# Nanobody variants against a bacterial acetyltransferase

A histidine on a loop of this bacterial acetyltransferase met both the framework and CDR3 of the starting nanobody (VHH). The site also took in a target helix that mixed charged and nonpolar side chains, and strands bearing basic residues and isoleucines.

Target sequence: MLLQHFERTTTDRLLLRAVRENDLDAVFALHSDPTTNRFSRHGYMETLDDARRVMGLWLEDWARDGVGYWLVERLEAPGVVVGLGGLRHKELEGQRVLNLAYRFTPETRGSGYATEVSRVALALAARHLPHVPLVAIIHPENAASIRVAERLGMRLDRHITEDDIQNRVYVIG

Starting nanobody: QLQLVESGGGLVQAGGSMRLSCAASRNTEKYFVGWHRQAPGKQRELVAKIFGGSTYYADSVKGRFTISRDNTKNTVYLQMNSLKVEDTAVYYCAAWEFLDPYVYWGQGTQVTVSS

This is the structural model for those sequences.
């Protein structure tokens, strides 16, 4: 039911599709490069086995919920993954939420893809999951992601302090 | 909310062994669980990580440290053998989901290796 609405969609420039078992190498390549994640020491994969296990959890998200993270390709270059992003259900401080996340290759930063993907994610969530709170959790020094949240019309709701870092929690509404 | 409590630190002679424990308030099988250390004047570094049955070790500890998990006790262990003075640091347990910037940290336990 939800799967038909979320599994595969497009933007003006991008194809957004559910992760598949044969995406392992692309998932690992995207998440094993330290230049793609400057704001989290825990946001990249050390080994291919990490990638396999994480991807297994993402495949389970899709099977269970009908919504999850997309792989992102440019429509002009089919088959070439440039990023990952979308929504997944998670628990945050005892509350079930939809968490917005994304990661793009360094070559595609500054192209507005994070905003483009996130707008689709927010629109689909508003239409099909309107009663689930939607959040983005953003490192305070990640100015680019803060600007994306602001462009999306999200509101800074609170901070969650972790190891001296005051992560920002942005919400819809 | 997931809580982590480290124990087992202290003073040990070079060449000795020590086991650290990280007790979690609930099951951590869906989390990466890692041991990090911070020596004086240095940045915190990941030394060992477990996720499911998969493990990772930093080169500086490979062959000397072993991370393991006991799911019946919700506890992750770091067995440290052949300790060196360079291993002196505060050791922190951490747990996280991938792509989630929110990391659960313990309070840390001091390990001091004397020559």
């Amino acid at each position: 039911m939800l799967l038909q609405h979320f599994e595969r969609t497009t933007t003006d420039r991008l194809l957004l599709r559910a992760v598949r078992e044969n995406d392992l190498d692309a998932v690992f390549a995207l998440h094993s490069d330290p230049t793609t994640n400057r704001f989290s020491r825990h946001g990249y994969m050390e080994t291919l086995d990490d990638a396999r296990r994480v991807m297994g959890l993402w495949l389970e998200d899709w099977a269970r919920d009908g919504v999850g993270y997309w792989l992102v390709e440019r429509l002009e270059a089919p088959g070439v993954v440039v990023g990952l992003g979308g929504l997944r259900h998670k628990e945050l401080e005892g509350q079930r939420v939809l968490n917005l996340a994304y990661r793009f290759t360094p070559e595609t930063r500054g192209s507005g893809y994070a905003t483009e993907v996130s707008r689709v994610a927010l629109a689909l969530a508003a239409r099909h999951l309107p009663h689930v709170p939607l959040v983005a959790i953003i490192h305070p020094e990640n100015a680019a992601s803060i600007r994306v949240a602001e462009r999306l019309g999200m509101r800074l709701d609170r901070h969650i302090t972790e190891d001296d870092i005051q992560n920002r929690v942005y919400v819809i509404g | 909310q997931l809580q982590l409590v480290e124990s087992g630190g202290g003073l040990v002679q070079a060449g000795g062994s020590m086991r650290l424990s990280c007790a979690a308030s609930r099951n951590t099988e869906k989390y990466f669980v890692g041991w990090h250390r911070q020596a004086p004047g240095k940045q915190r570094e990941l030394v060992a990580k477990i996720f499911g049955g998969s493990t990772y070790y930093a080169d500086s500890v490979k062959g000397r440290f072993t991370i393991s998990r006991d799911n019946t006790k919700n506890t992750v262990y770091l067995q440290m053998n052949s300790l060196k003075v360079e291993d002196t640091a505060v050791y922190y347990c951490a747990a996280w989901e991938f792509l989630d910037p929110y990391v659960y940290w313990g309070q840390g336990t001091q390990v001091t290796v004397s020559s």

Residues were numbered sequentially along each chain, not by an antibody scheme, which made that histidine target His42. All structures and binding outcomes here were computed rather than measured. Each variant was built from the current lead and compared with it, beginning with the starting nanobody.

## CDR2 on the helix, CDR3 beside the loop

Phe51Gly, in CDR2, made the nanobody far less likely to bind, by the model. The phenylalanine had rested against target Arg53, Val54 and Leu57 on the helix. With glycine, the complex could not be placed reliably, so there were no new contacts to read. Removing the side chain probably left this largely nonpolar patch uncovered. The starting nanobody remained the current lead.

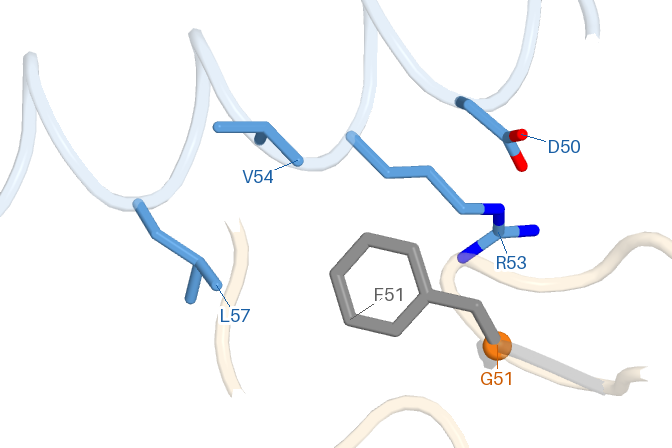
Phe51Gly, laid onto the earlier pose, with the old side chain in gray, the new residue in orange and target Asp50, Arg53, Val54 and Leu57 in blue. The close-ups each come from a single predicted structure, whose polar contacts are dashed; only those that persist from model to model count as bonds in the text.

Gly53Asp in CDR2 and Phe98Ile in CDR3 were together predicted to boost binding greatly. Binder Gly53 had only grazed target Arg53, whereas the aspartate lay against it and formed a salt bridge. The smaller, branched Ile98 kept the phenylalanine's contacts with target Gly43, Tyr44, Met45 and Trp58, but gave up His31 and Val54. Elsewhere, binder His36 gained a hydrogen bond to target His42, and binder Glu97 a salt bridge to target Lys90. Charge pairing or an easier fit beside the loop could have explained the gain, and this variant did not separate them. It became the current lead.

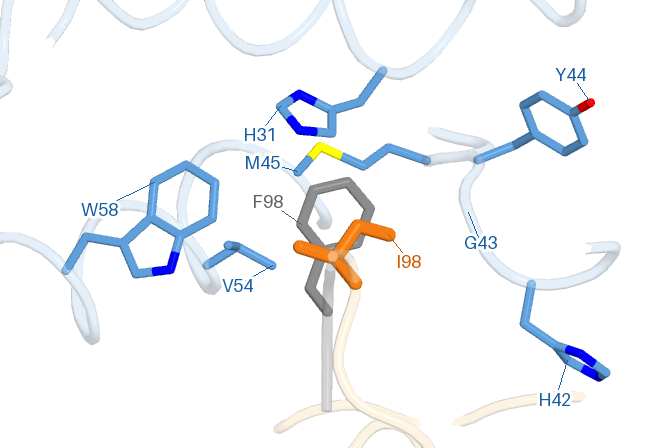
Phe98Ile among target His31, His42, Gly43, Tyr44, Met45, Val54 and Trp58.

With Ser54Arg in CDR2, predicted affinity fell sharply. The serine had hydrogen-bonded to target Asp49 and Asp50, and the variant yielded no dependable binding arrangement. Arginine might have seemed a match for those acids, but its long side chain plausibly did not fit where a small hydroxyl had sat close to the helix. Serine was kept.

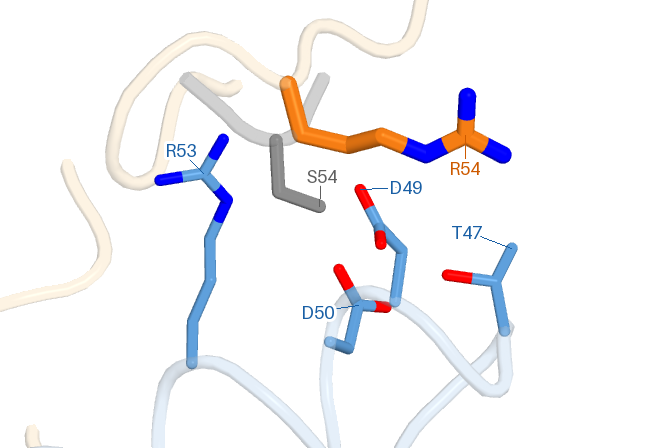
Ser54Arg near target Thr47, Asp49, Asp50 and Arg53.

## The strand isoleucines, the helix and the histidine loop

The CDR3 variant Tyr102Leu was predicted to bind more tightly. Tyrosine had touched target Ile137 and Glu162, while leucine lay against Ile137, Ile160 and Asn167. An aliphatic side chain probably suited these strand isoleucines better than a large ring with a polar tip. Binder Ile98 lost its contact with target Tyr44, but the variant became the current lead.

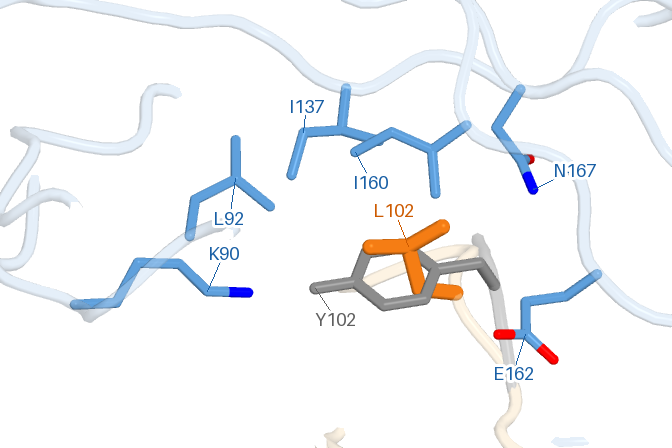
Tyr102Leu with target Lys90, Leu92, Ile137, Ile160, Glu162 and Asn167.

Asp53Gln in CDR2 left predicted affinity about the same. The salt bridge to target Arg53 gave way to a hydrogen bond and side-chain packing with the same residue. A negative charge therefore appeared unnecessary here. The current lead kept its aspartate.

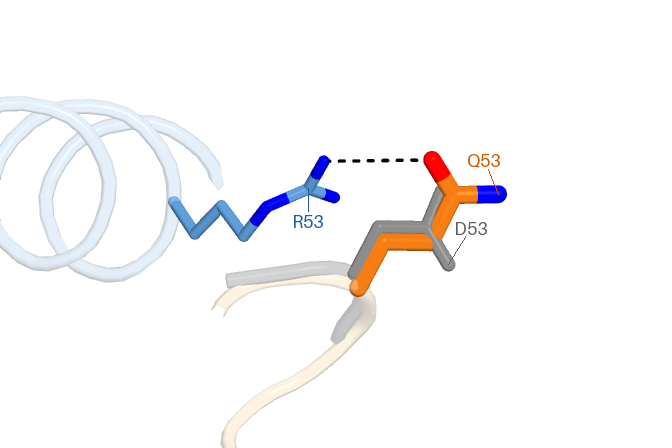
Asp53Gln beside target Arg53.

Ile98Phe and Pro101Met, both in CDR3, were expected to hurt binding badly. The restored phenylalanine added target Tyr44 and Val54 to the isoleucine's contacts. Methionine still touched target Ile137 and His139, but lost the proline's contact with Ile138. The hydrogen bond from binder His36 to target His42 disappeared, as did the salt bridge from binder Glu97 to target Lys90. Extra bulk, or the loss of proline's backbone constraint, may have shifted CDR3, though neither mutation could be blamed alone. Both were set aside.

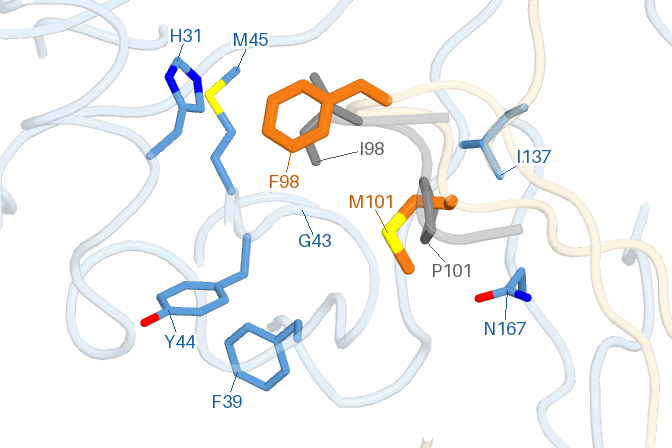
Ile98Phe and Pro101Met with target His31, Phe39, Gly43, Tyr44, Met45, Ile137 and Asn167.

Trp96Ser, near the start of CDR3, was predicted to diminish binding. Tryptophan had pressed against target His42 and hydrogen-bonded to its backbone, whereas serine scarcely reached His42 or Gly43. The indole offered a broad surface and a hydrogen-bond donor together, which the short serine apparently could not replace. Tryptophan stayed.

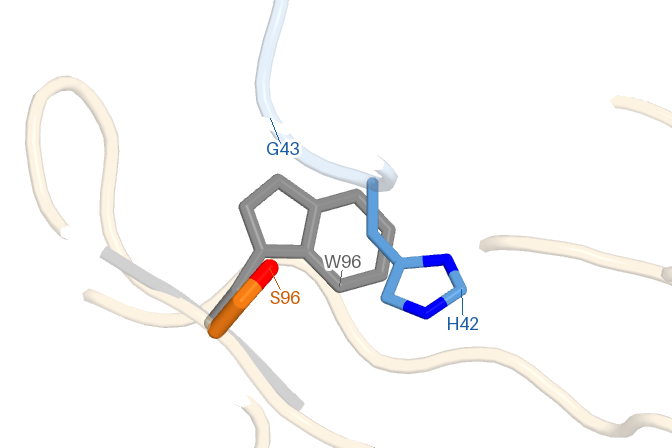
Trp96Ser beside target His42 and Gly43.

Pairing Lys49Met with Phe51Trp in CDR2 lowered predicted affinity steeply. The lysine had formed salt bridges with target Glu46 and Asp50, and the phenylalanine had covered target Arg53, Val54 and Leu57. No trustworthy complex emerged for the variant. Methionine could not supply the positive charge and tryptophan may have crowded the helix, but their shares in the loss were unknown. Neither was carried forward.

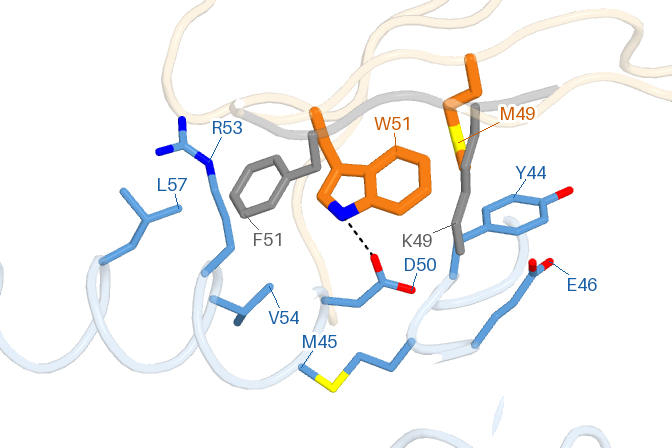
Lys49Met and Phe51Trp with target Tyr44, Met45, Glu46, Asp50, Arg53, Val54 and Leu57.

## Charged side chains and the base of CDR3

The variant carrying Lys30Asn in CDR1 and Val103Ala in CDR3 was predicted to bind more weakly. Asparagine kept the contact with target Leu57 and removed a positive charge near target Arg64, which might have been favorable. Alanine, however, only brushed target His42, where valine had made firm contact. Binder His36 also lost its hydrogen bond to that histidine, and binder Glu97 its salt bridge to target Lys90. Looser packing around the histidine was a plausible cause, although the mutations were not tested separately. The current lead was unchanged.

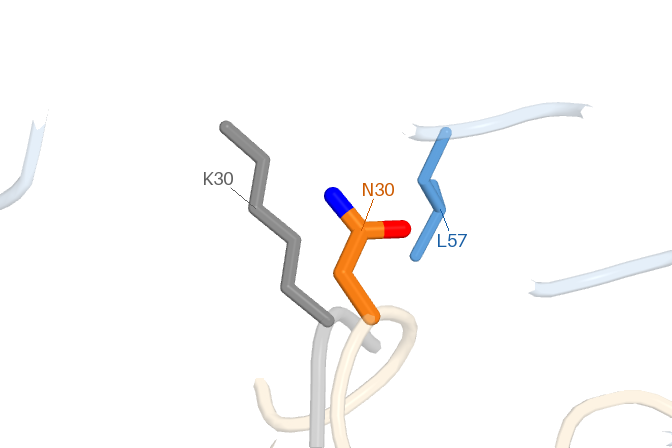
Lys30Asn beside target Leu57.

Ser54Glu in CDR2, combined with Val103Leu in CDR3, made the nanobody less likely to bind, by the model. Glutamate gave up the serine's hydrogen bond to target Asp50 and brought a negative charge close to target Asp49. The salt bridges from binder Lys49 to target Asp50 and from binder Asp53 to target Arg53 were also lost. Leucine touched target His42 as valine had, so disruption at the acidic part of the helix seemed the likelier explanation. The pair was dropped.

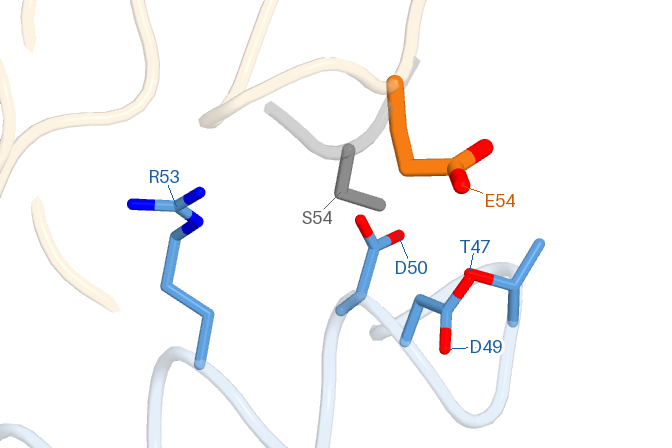
Ser54Glu near target Thr47, Asp49, Asp50 and Arg53.

Asp53Gly, which restored the starting residue in CDR2, was expected neither to help nor to hurt. The salt bridge to target Arg53 vanished, and glycine made only glancing contact with target Asp49 and Arg53. The bridge thus seemed to contribute little, which pointed to Phe98Ile as the main source of the earlier joint gain. Aspartate remained in the current lead.

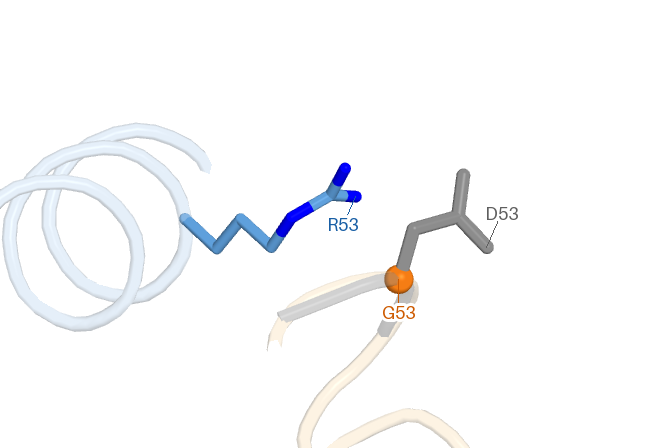
Asp53Gly beside target Arg53.

With Glu97Asp and Pro101Leu in CDR3, the nanobody was predicted to bind far more weakly. The shorter aspartate held the salt bridge to target Arg88 but lost the one to Lys90. Leucine kept the proline's contacts with target Ile137, Ile138 and His139 and also reached Ser40 and Asn167. Those added contacts may have reflected crowding more than a good fit, but the cause could not be assigned to one mutation. Neither was kept.

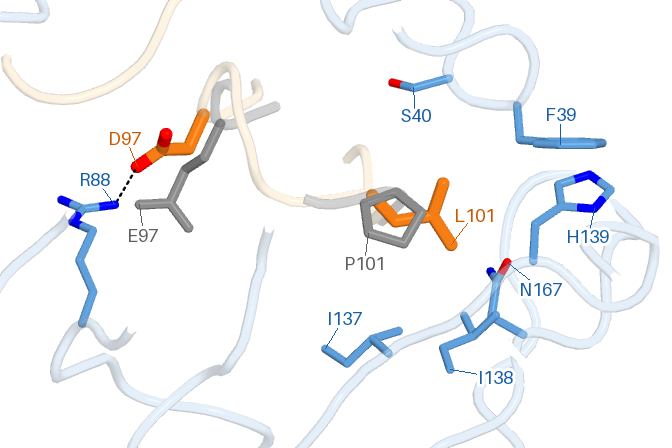
Glu97Asp and Pro101Leu with target Phe39, Ser40, Arg88, Ile137, Ile138, His139 and Asn167.

Val103Leu on its own made no appreciable difference to predicted affinity. Leucine stayed against target His42 and added a backbone hydrogen bond to target Glu162, while binder Lys49 lost its salt bridge to target Asp50. Either branched side chain seemed adequate here, implicating Ser54Glu in the earlier paired loss. The current lead retained valine.

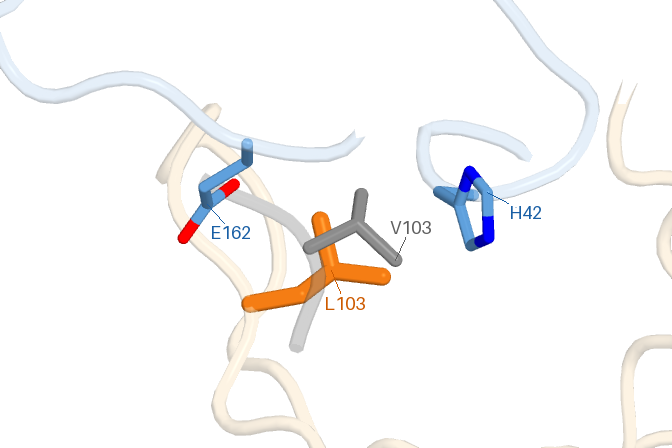
Val103Leu with target His42 and Glu162.

When Glu97Arg and Pro101Ala were made together in CDR3, predicted affinity held roughly steady. Arginine replaced the salt bridges to target Arg88 and Lys90 with a like charge close to both, and alanine touched only target Ile137. Binder Ile98 gained contact with target Val54, and binder Trp105 a backbone hydrogen bond to target Glu162, but the contacts did not readily explain why the charge reversal was tolerated. The result hinted that bulk at binder position 101 had mattered more in earlier variants than losing proline or a salt bridge. The current lead stood.

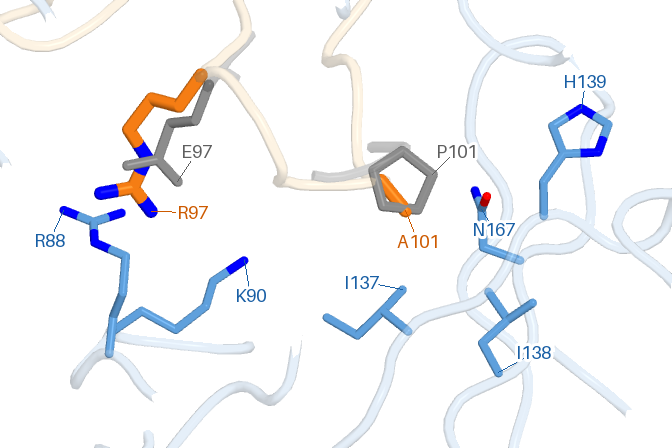
Glu97Arg and Pro101Ala with target Arg88, Lys90, Ile137, Ile138, His139 and Asn167.

## The nonpolar face of the helix

Phe51Leu and Gly52Leu, neighbors in CDR2, raised predicted affinity. Binder Leu51 preserved the ring's contacts with target Arg53, Val54 and Leu57. Binder Leu52 settled against target Arg53 and Leu57, where glycine had made no lasting contact. The leucines probably covered more of the helix's nonpolar surface, including the hydrocarbon stem of the arginine, although the credit belonged to the pair. This variant became the current lead.

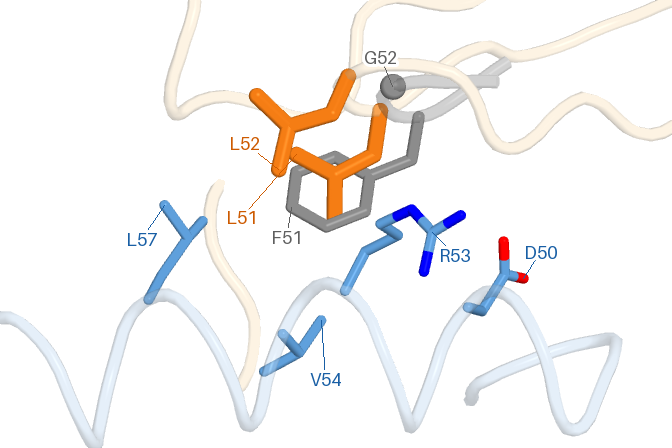
Phe51Leu and Gly52Leu with target Asp50, Arg53, Val54 and Leu57.

Phe32Trp in CDR1 and Leu51Phe in CDR2 were predicted to diminish binding greatly. Tryptophan kept the contact with target Asp50 but lost Val54, while binder Phe51 touched the same residues as leucine had. Nearby, binder Lys49 lost its salt bridge to target Asp50, and binder Leu52 and Ser54 lost their packing against target Leu57 and Asp49, respectively. Earlier leads had accommodated Phe51, so the larger rings may have crowded each other or binder Leu52. Both mutations were discarded.

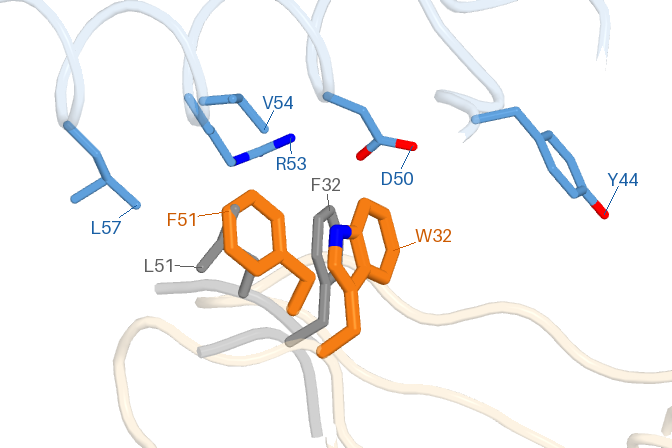
Phe32Trp and Leu51Phe with target Tyr44, Asp50, Arg53, Val54 and Leu57.

## The whole interface

The best design overall carried Phe51Leu, Gly52Leu, Gly53Asp, Phe98Ile and Tyr102Leu. It was predicted to bind far more tightly than the starting nanobody, and its interface was modelled with confidence.

Final nanobody: QLQLVESGGGLVQAGGSMRLSCAASRNTEKYFVGWHRQAPGKQRELVAKILLDSTYYADSVKGRFTISRDNTKNTVYLQMNSLKVEDTAVYYCAAWEILDPLVYWGQGTQVTVSS

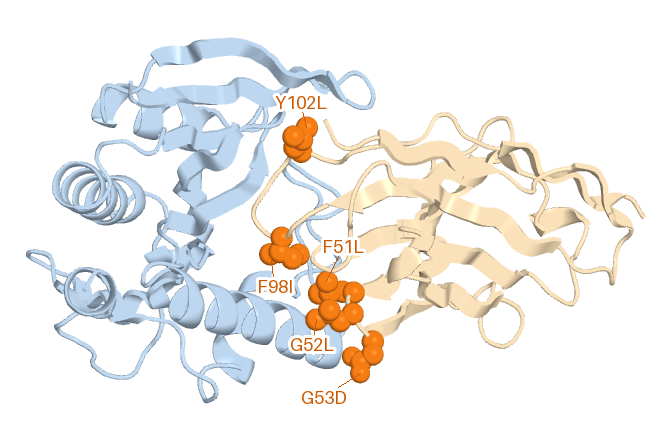
The final complex, with the target in pale blue, the binder in pale orange and the side chains that differ from the start as orange spheres.

Along the target helix, the predictions favored moderately sized nonpolar side chains, with leucines at binder positions 51 and 52 covering target Arg53, Val54 and Leu57. Beside target Asp49 and Asp50, they favored the small, hydrogen-bonding binder Ser54 over long side chains of either charge. Binder position 53 accepted aspartate, glutamine or glycine. Glycine at binder position 51 was strongly disfavored, as were the paired mutations that put tryptophan at 32 or 51. Binder Phe32 and Lys49 seemed worth keeping, though neither was varied alone.

At the loop around target His42, the predictions favored binder Trp96, isoleucine over phenylalanine at 98, and valine or leucine at 103. Variants that shortened binder residue 96 or 103 fared worse. On the strands, the predictions favored binder Leu102 against target Ile137 and Ile160, and a compact residue at binder position 101, where methionine and leucine appeared only in strongly disfavored pairs. Overall, they favored nonpolar side chains sized to their space more consistently than salt bridges.